The target was a hemerythrin HHE cation binding domain-containing protein from Variovorax, and the starting design was a 93-residue helical minibinder.

Target sequence: MSAFDNALNHEIASLLASLSERLRPGPLDAPSQQMLHRLREVFSPALAAHDEWLSTQLFPALYESMAGSDAVCIRDMESGMRENHRSLAAQWRALAPLLGSDALPSTDAQALLPSIEPLAALCTHLADFERDELFPMAERLLSDEALARLRS

Starting design: MSRRRIRRYAEVLVMNARWKLRKVRRAIENGDPGALKTARRAVEVARILINRLEEILAETPEGDEESREILRAAIRDVEEIYEEIRELYEALA

Computed backbone of the complex, before any changes:
């Protein structure tokens, strides 16, 4: 599990996976409605918090750990993360209006799947990238003191 | 650059190259319409990583053979990854 907890990689990924399963049979049941309300409540704040933490904490610490011109891999990883966040934001912008209806008809639940499944896949890709590449890189480059500060 | 820092930096550059290869493979598996662009960028980045490792090797004293061997191993690893990415790119093009 990631040493850097965030709602995007845990709660939101779990909600999207659960919704993908539950919406497939058809009618929108009460648990699915609760999950959609929760998702609408937490997605944008979590994405914003994750982006802010990366841009103001993690990447500045990584750049401080490297001598000048040695930052090429850090710049590449940061570019990749910004692209991932733009893709998440774009998919959310496509999904969020569909969640804004207070009275989604029960027969329209399957209409959400084409928007939910790509968003779930993007969240999974982001979590895999962080667990397998970004955070191991940070652990190799940052001092124990810097890592402790970032985890608090 | 000390031997310890050379080892850690070389490991990071190899990891970055492996990530690029994984990204290209996933784009192909998923039928991503941007797979060709992703592969082209990955080729370019892998070349940059090799060039940087070669620069560090050129700056490493001949007497520090252990550091030079670390860098040569990393260069070989990224070159193998580069060739695999290039083959994927050519198959897409």
């Amino acid at each position: 599990m990631s040493a850097f907890d965030n709602a995007l990689n845990h709660e939101i990924a779990s909600l999207l996976a659960s919704l993908s399963e539950r919406l497939r049979p058809g009618p929108l049941d009460a648990p699915s409605q609760q999950m959609l309300h929760r998702l609408r409540e937490v997605f944008s704040p979590a994405l914003a918090a994750h982006d802010e933490w990366l841009s103001t904490q993690l990447f500045p610490a990584l750049y401080e750990s490297m001598a000048g011109s040695d930052a090429v891999c850090i710049r590449d990883m940061e570019s990749g993360m910004r692209e991932n966040h733009r893709s998440l934001a774009a998919q959310w912008r496509a999904l969020a209006p569909l969640l804004g209806s207070d009275a989604l008809p029960s027969t329209d639940a399957q209409a959400l799947l084409p928007s939910i499944e790509p968003l779930a896949a993007l969240c999974t890709h982001l979590a895999d990238f962080e667990r397998d590449e970004l955070f191991p890189m940070a652990e190799r480059l940052l001092s124990d003191e810097a890592l402790a500060r970032l985890r608090s | 650059m000390s031997r310890r820092r050379i080892r850690r930096y070389a490991e990071v550059l190899v990891m970055n190259a492996r990530w690029k290869l994984r990204k290209v493979r996933r784009a192909i598996e998923n039928g991503d319409p941007g797979a060709l662009k992703t592969a082209r960028r990955a080729v370019e980045v892998a070349r940059i990583l090799i060039n940087r490792l070669e620069e560090i090797l050129a700056e490493t004293p001949e007497g520090d053979e252990e550091s030079r061997e670390i860098l040569r191993a990393a260069i070989r690893d990224v070159e193998e990854i580069y060739e695999e990415i290039r083959e994927l790119y050519e198959a897409l093009a």

Nothing was measured experimentally; all structures and outcomes described here were computed.

The binder met the target mainly through helix 1. Its Y9, V12, L13 and M15 lay against a largely nonpolar surface that included target M66, C73, P136, M137 and L141. Binder N16 hydrogen-bonded to target D76, and binder W19 rested on target F129 and E133. The binder's K20, R22, K23 and R26 formed salt bridges with acidic target residues, while its E11 paired with target R140. From helix 2, V45 touched target D76 and R52 paired with target D70. Each round modified the best design so far, called the incumbent.

## Round 1: W19F

Computationally, the binder carrying W19F bound less well than the starting design. The tryptophan had covered target F129 and E133, whereas the phenylalanine variant could not be placed on the target with confidence. The smaller ring may have filled this site inadequately. W19 was kept.

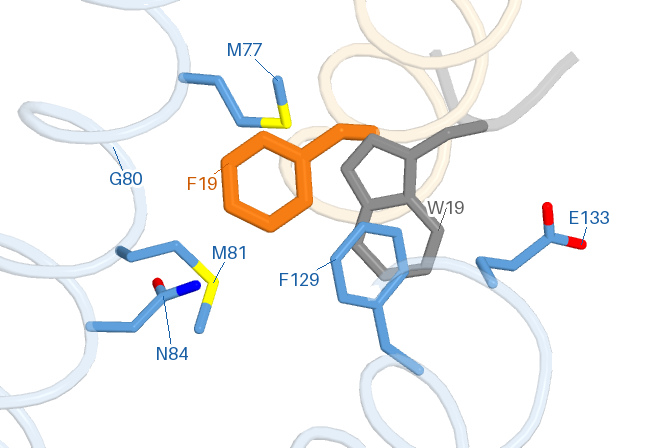
W19F beside target M77, F129 and E133, with the old side chain in gray, the new one in orange and target residues in blue. The close-ups each come from a single predicted structure, whose polar contacts are dashed; only those that persist from model to model count as bonds in the text.

## Round 2: N16H

Against the incumbent, N16H likely won on binding by a wide margin. In the middle of helix 1, asparagine had touched target C73 and hydrogen-bonded to D76. Histidine kept both interactions, packed against target D76 and M137, and added a hydrogen bond to E133. With two ring nitrogens, it could link carboxylates on separate target helices. That plausibly outweighed the loss of the binder's V12 and L13 contacts with target C73 and its K23 salt bridge to target E83. N16H was carried forward.

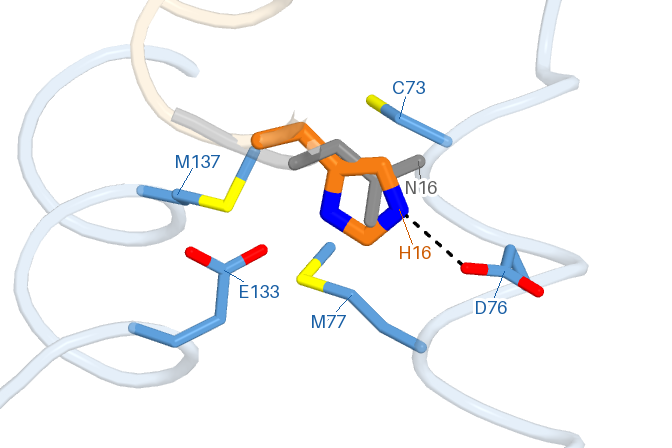
N16H among target C73, D76, M77, E133 and M137.

## Round 3: R5K

Versus the incumbent, R5K was predicted to bind about equally well. Near the start of helix 1, arginine had hydrogen-bonded to the backbone of target S65, while lysine found no lasting partner. This peripheral bond therefore seemed to contribute little. The incumbent stood.

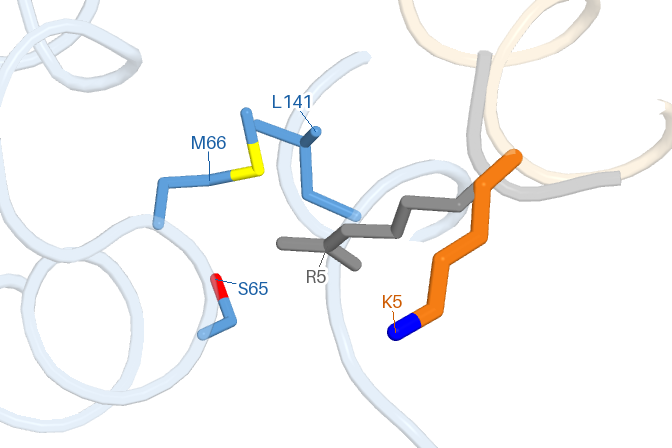
R5K near target S65, M66 and L141.

## Round 4: R8K/V45I

The R8K/V45I variant probably bound the target better, according to the prediction. Binder position 8 only grazed target R140 with either side chain, and isoleucine at 45 lay against target D76 as valine had. Elsewhere, binder L13 regained target C73, and binder M15 lost target M137. The extra carbon on helix 2 may have improved the fit, but neither change was tested alone. Both were adopted.

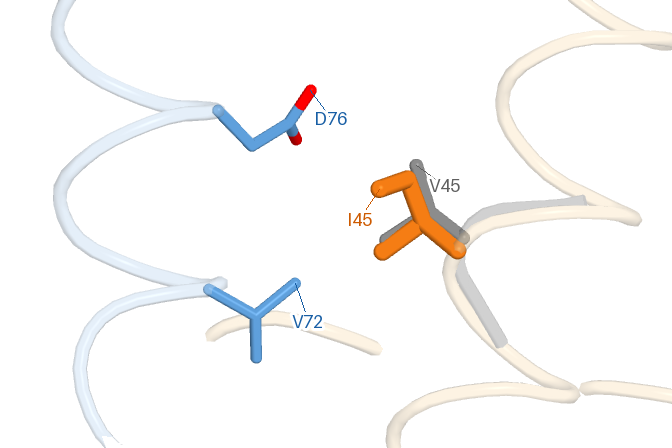
V45I beside target V72 and D76.

## Round 5: K20E

For the K20E variant, binding was expected to be far weaker than the incumbent's. Lysine had formed a salt bridge from helix 1 to target D76, and with glutamate no reliable complex emerged. Reversing the charge presumably turned attraction into repulsion at an aspartate that several binder residues contacted. The change was rejected.

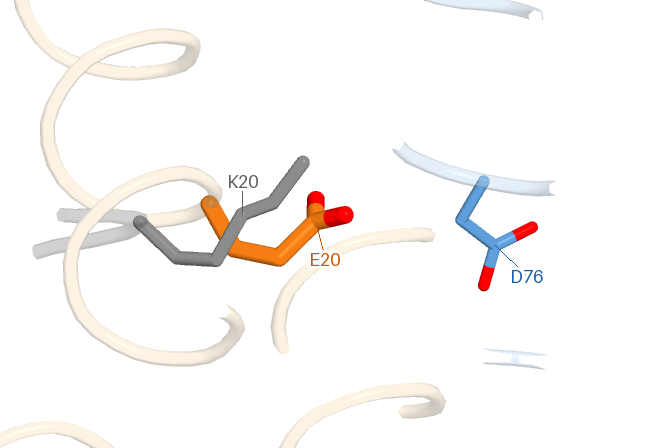
K20E with target D76.

## Round 6: E11Q/K20I

With E11Q/K20I, the binder was predicted to hold the target much less strongly. The changes removed the charges behind two salt bridges, binder E11 to target R140 and binder K20 to target D76, and left the binding arrangement uncertain. Lost charge pairing was a likely cause, although the share of each change was unknown. Neither was kept.

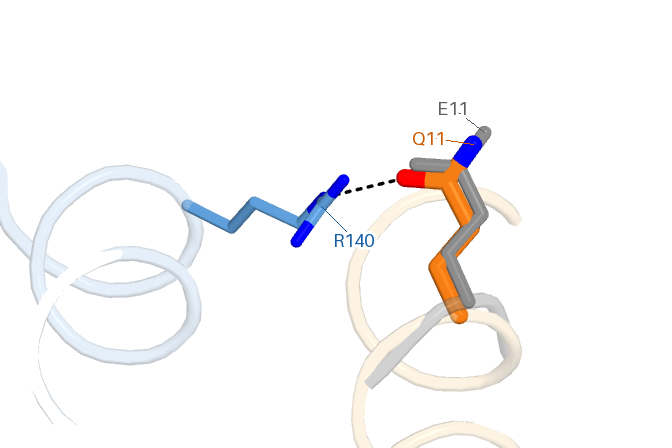
E11Q with target R140.

## Round 7: R41F

In the computation, the binder carrying R41F compared very unfavorably with the incumbent. Arginine had reached from helix 2 to form a salt bridge with target D76, which phenylalanine scarcely brushed. Binder H16 gained a contact with target M77, but binder R26 lost its pairing with target D128. A nonpolar ring appeared to be a poor substitute for a polar partner to the carboxylate. R41 stayed.

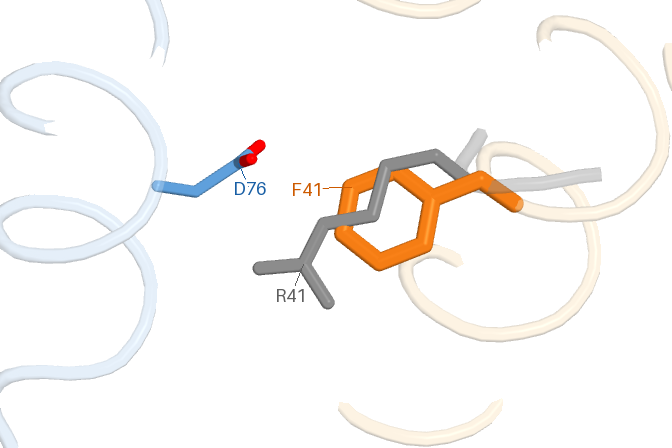
R41F with target D76.

## Round 8: R26Y

Against the incumbent, R26Y lost heavily on predicted binding. Toward the end of helix 1, a salt bridge to target D128 gave way to tyrosine packing against target H125. More distant contacts also disappeared: binder V12 with target R140, binder H16 with target M137, and the salt bridge from binder R52 to target D70. The arginine may thus have helped to seat the whole binder, and it was retained.

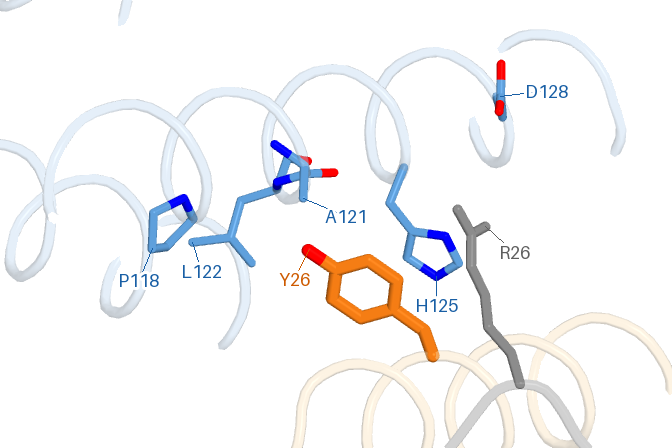
R26Y near target L122, H125 and D128.

## Round 9: K8Q/K20R

Versus the incumbent, K8Q/K20R was modelled as binding far worse. The local contacts did not explain this, since glutamine gained a hydrogen bond to the backbone of target R140 and arginine preserved the salt bridge to target D76. However, binder L13, H16 and I48 lost their respective contacts with target C73, M137 and V72. Either change might have shifted the binder enough to loosen this packing. Both were discarded.

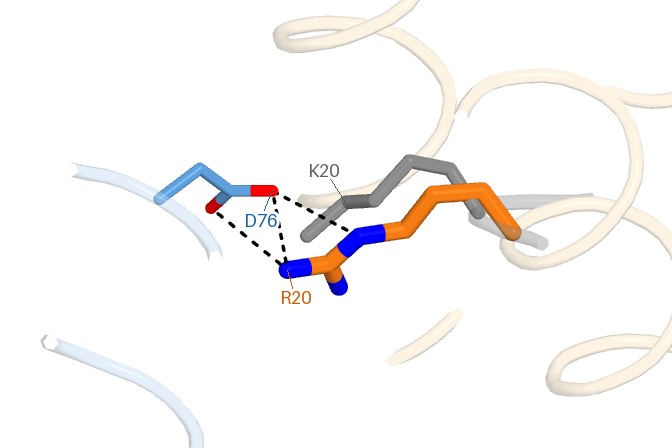
K20R with target D76.

## Round 10: I48V

The I48V variant probably bound about as well as the incumbent, by the prediction. Both branched side chains reached target V72 from helix 2, and binder M15 regained target M137. Isoleucine's additional carbon seemed dispensable here, but with no advantage to valine, I48 remained.

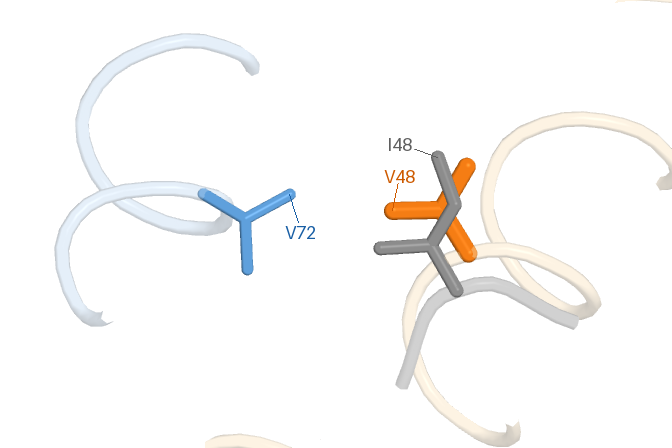
I48V with target V72.

## Round 11: W19R

For the W19R variant, expected binding fell far below the incumbent's. Arginine still touched target E133 but lacked tryptophan's contact with F129. Binder H16 exchanged target M137 for M77 and lost its hydrogen bond to E133, while binder R26 parted from target D128. Despite the acidic surroundings, a positive charge apparently could not replace the broad indole ring. The change was dropped.

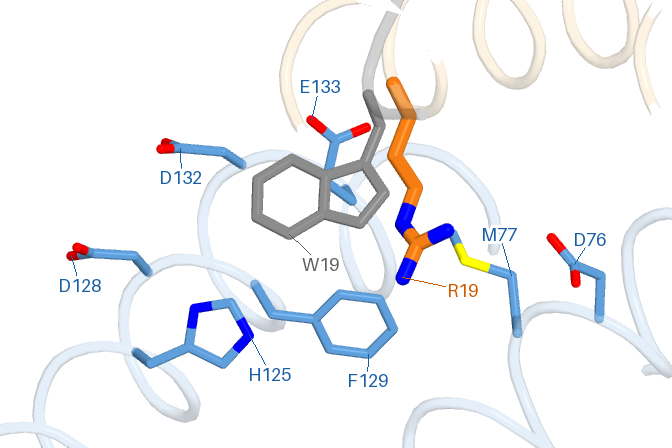
W19R among target D128, F129, D132 and E133.

## Round 12: R41H

With R41H, the binder was predicted to hold the target about as strongly as before. A hydrogen bond replaced the salt bridge to target D76, and binder M15, W19 and R26 added contacts with target M137, D128 and H125, respectively. Taken with R41F, this suggested that a polar interaction with the aspartate mattered more than a full positive charge. The incumbent kept R41.

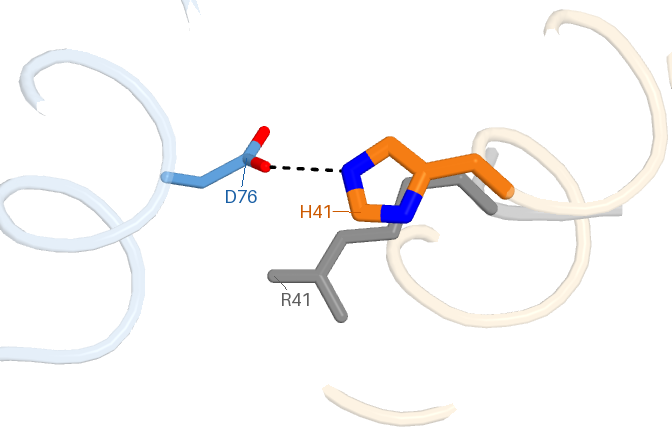
R41H with target D76.

## Round 13: Y9K

Computationally, the binder carrying Y9K bound comparably to the incumbent. Early in helix 1, tyrosine had lain against target M66 and D70 and hydrogen-bonded to the D70 backbone. Lysine gave up that bond and the methionine contact, but stayed against target D70 and formed a salt bridge with it. Binder M15 also regained target M137. The gains and losses seemed to cancel, and Y9 was retained.

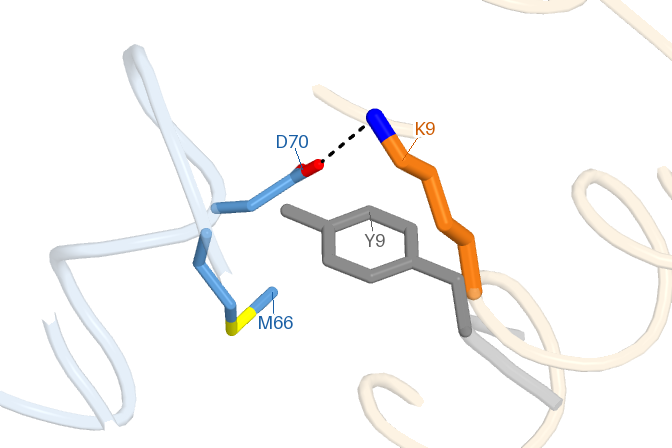
Y9K beside target M66 and D70.

## Round 14: W19V

Against the incumbent, W19V suffered a large loss in predicted binding. Valine reached target E133 but not F129. As with W19R, binder H16 lost its hydrogen bond to target E133, and binder R26 its salt bridge to target D128. New contacts from binder K8 and M15 to target L141 and M137 evidently did not compensate. Tryptophan appeared to support the neighboring polar interactions as well as its own packing, and it stayed.

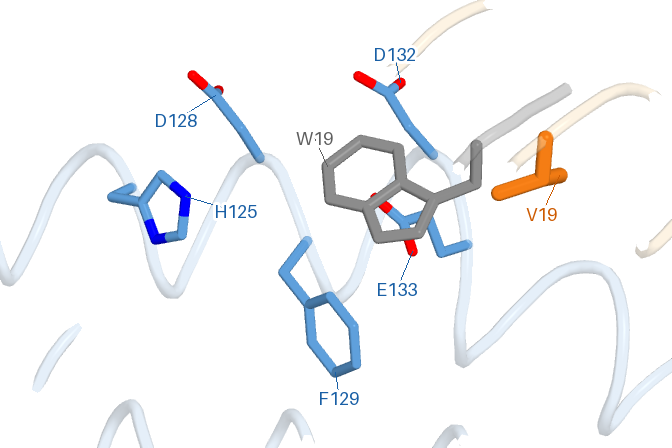
W19V among target D128, F129, D132 and E133.

## Round 15: L13Y

Versus the incumbent, L13Y was predicted to bind better. Tyrosine preserved leucine's contact from helix 1 to target C73 and added a hydrogen bond to the backbone of target D70, while binder Y9 lost its own bond to that backbone. Binder K8 and M15 gained target L141 and M137, respectively, and binder V12 and H16 lost target R140 and M137. A ring tipped with a hydroxyl may have suited the site by combining packing with hydrogen bonding. L13Y was carried forward.

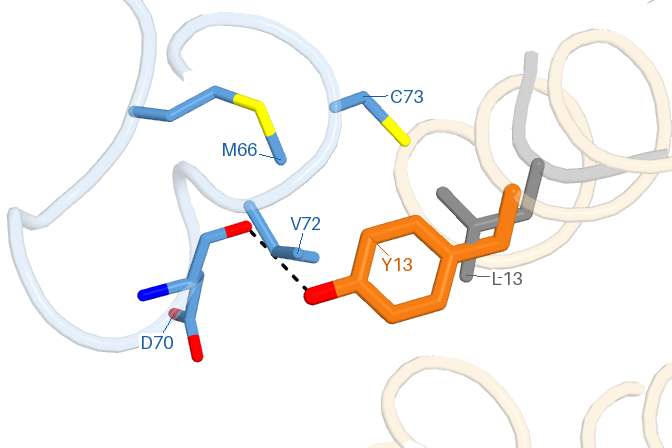
L13Y among target M66, D70, V72 and C73.

## Round 16: K8R/R41I

The K8R/R41I variant probably bound the target worse, as modelled. Binder position 8 moved from target L141 to R140, and isoleucine at 41 made no persistent contact where arginine had paired with target D76. Binder H16 regained target M137. Losing a polar side chain at 41 would fit the earlier rounds, although K8R could also have contributed. Neither change was adopted.

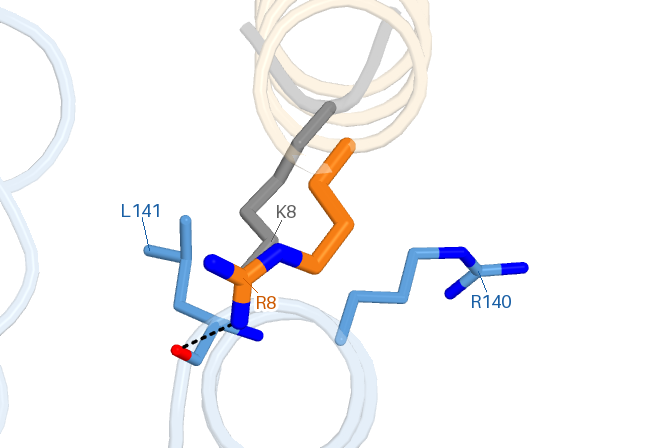
K8R beside target R140 and L141.

## The final design

The best design was that of round 15, which carried R8K/L13Y/N16H/V45I. It was predicted to bind far better than the starting design, and its interface was modelled with confidence.

Final sequence: MSRRRIRKYAEVYVMHARWKLRKVRRAIENGDPGALKTARRAVEIARILINRLEEILAETPEGDEESREILRAAIRDVEEIYEEIRELYEALA

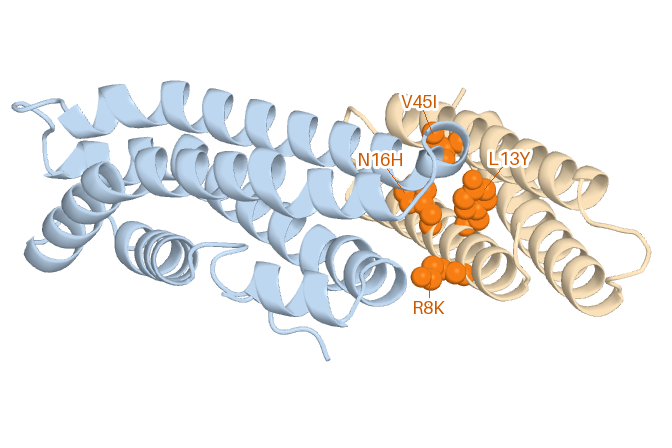
The final complex, with the target in pale blue, the binder in pale orange and the side chains changed by R8K/L13Y/N16H/V45I as orange spheres.

## What the target favored

The predictions favored a helix that combined nonpolar packing with polar partners for the target's many carboxylates. At its center, histidine at binder position 16 linked target D76 and E133, and tryptophan at 19 covered target F129. Tyrosine at 13 joined packing against target C73 to a backbone hydrogen bond, while binder V12 and M15 lay over the patch around target M137.

Around this core, the favored design had lysine at 20 and arginine at 41 facing target D76, with histidine serving equally at 41, and arginine at 26 facing target D128. Binder E11, I45 and R52 also made contacts but were never varied alone. The edges were more tolerant, accepting lysine at binder position 5 or 9 and valine at 48.

The predictions argued against replacing binder W19 with phenylalanine, arginine or valine, placing a negative charge at 20, trading R26 for tyrosine, or putting a nonpolar side chain at 41. Isoleucine and even arginine at 20 also warranted caution, although each was tested only alongside another change.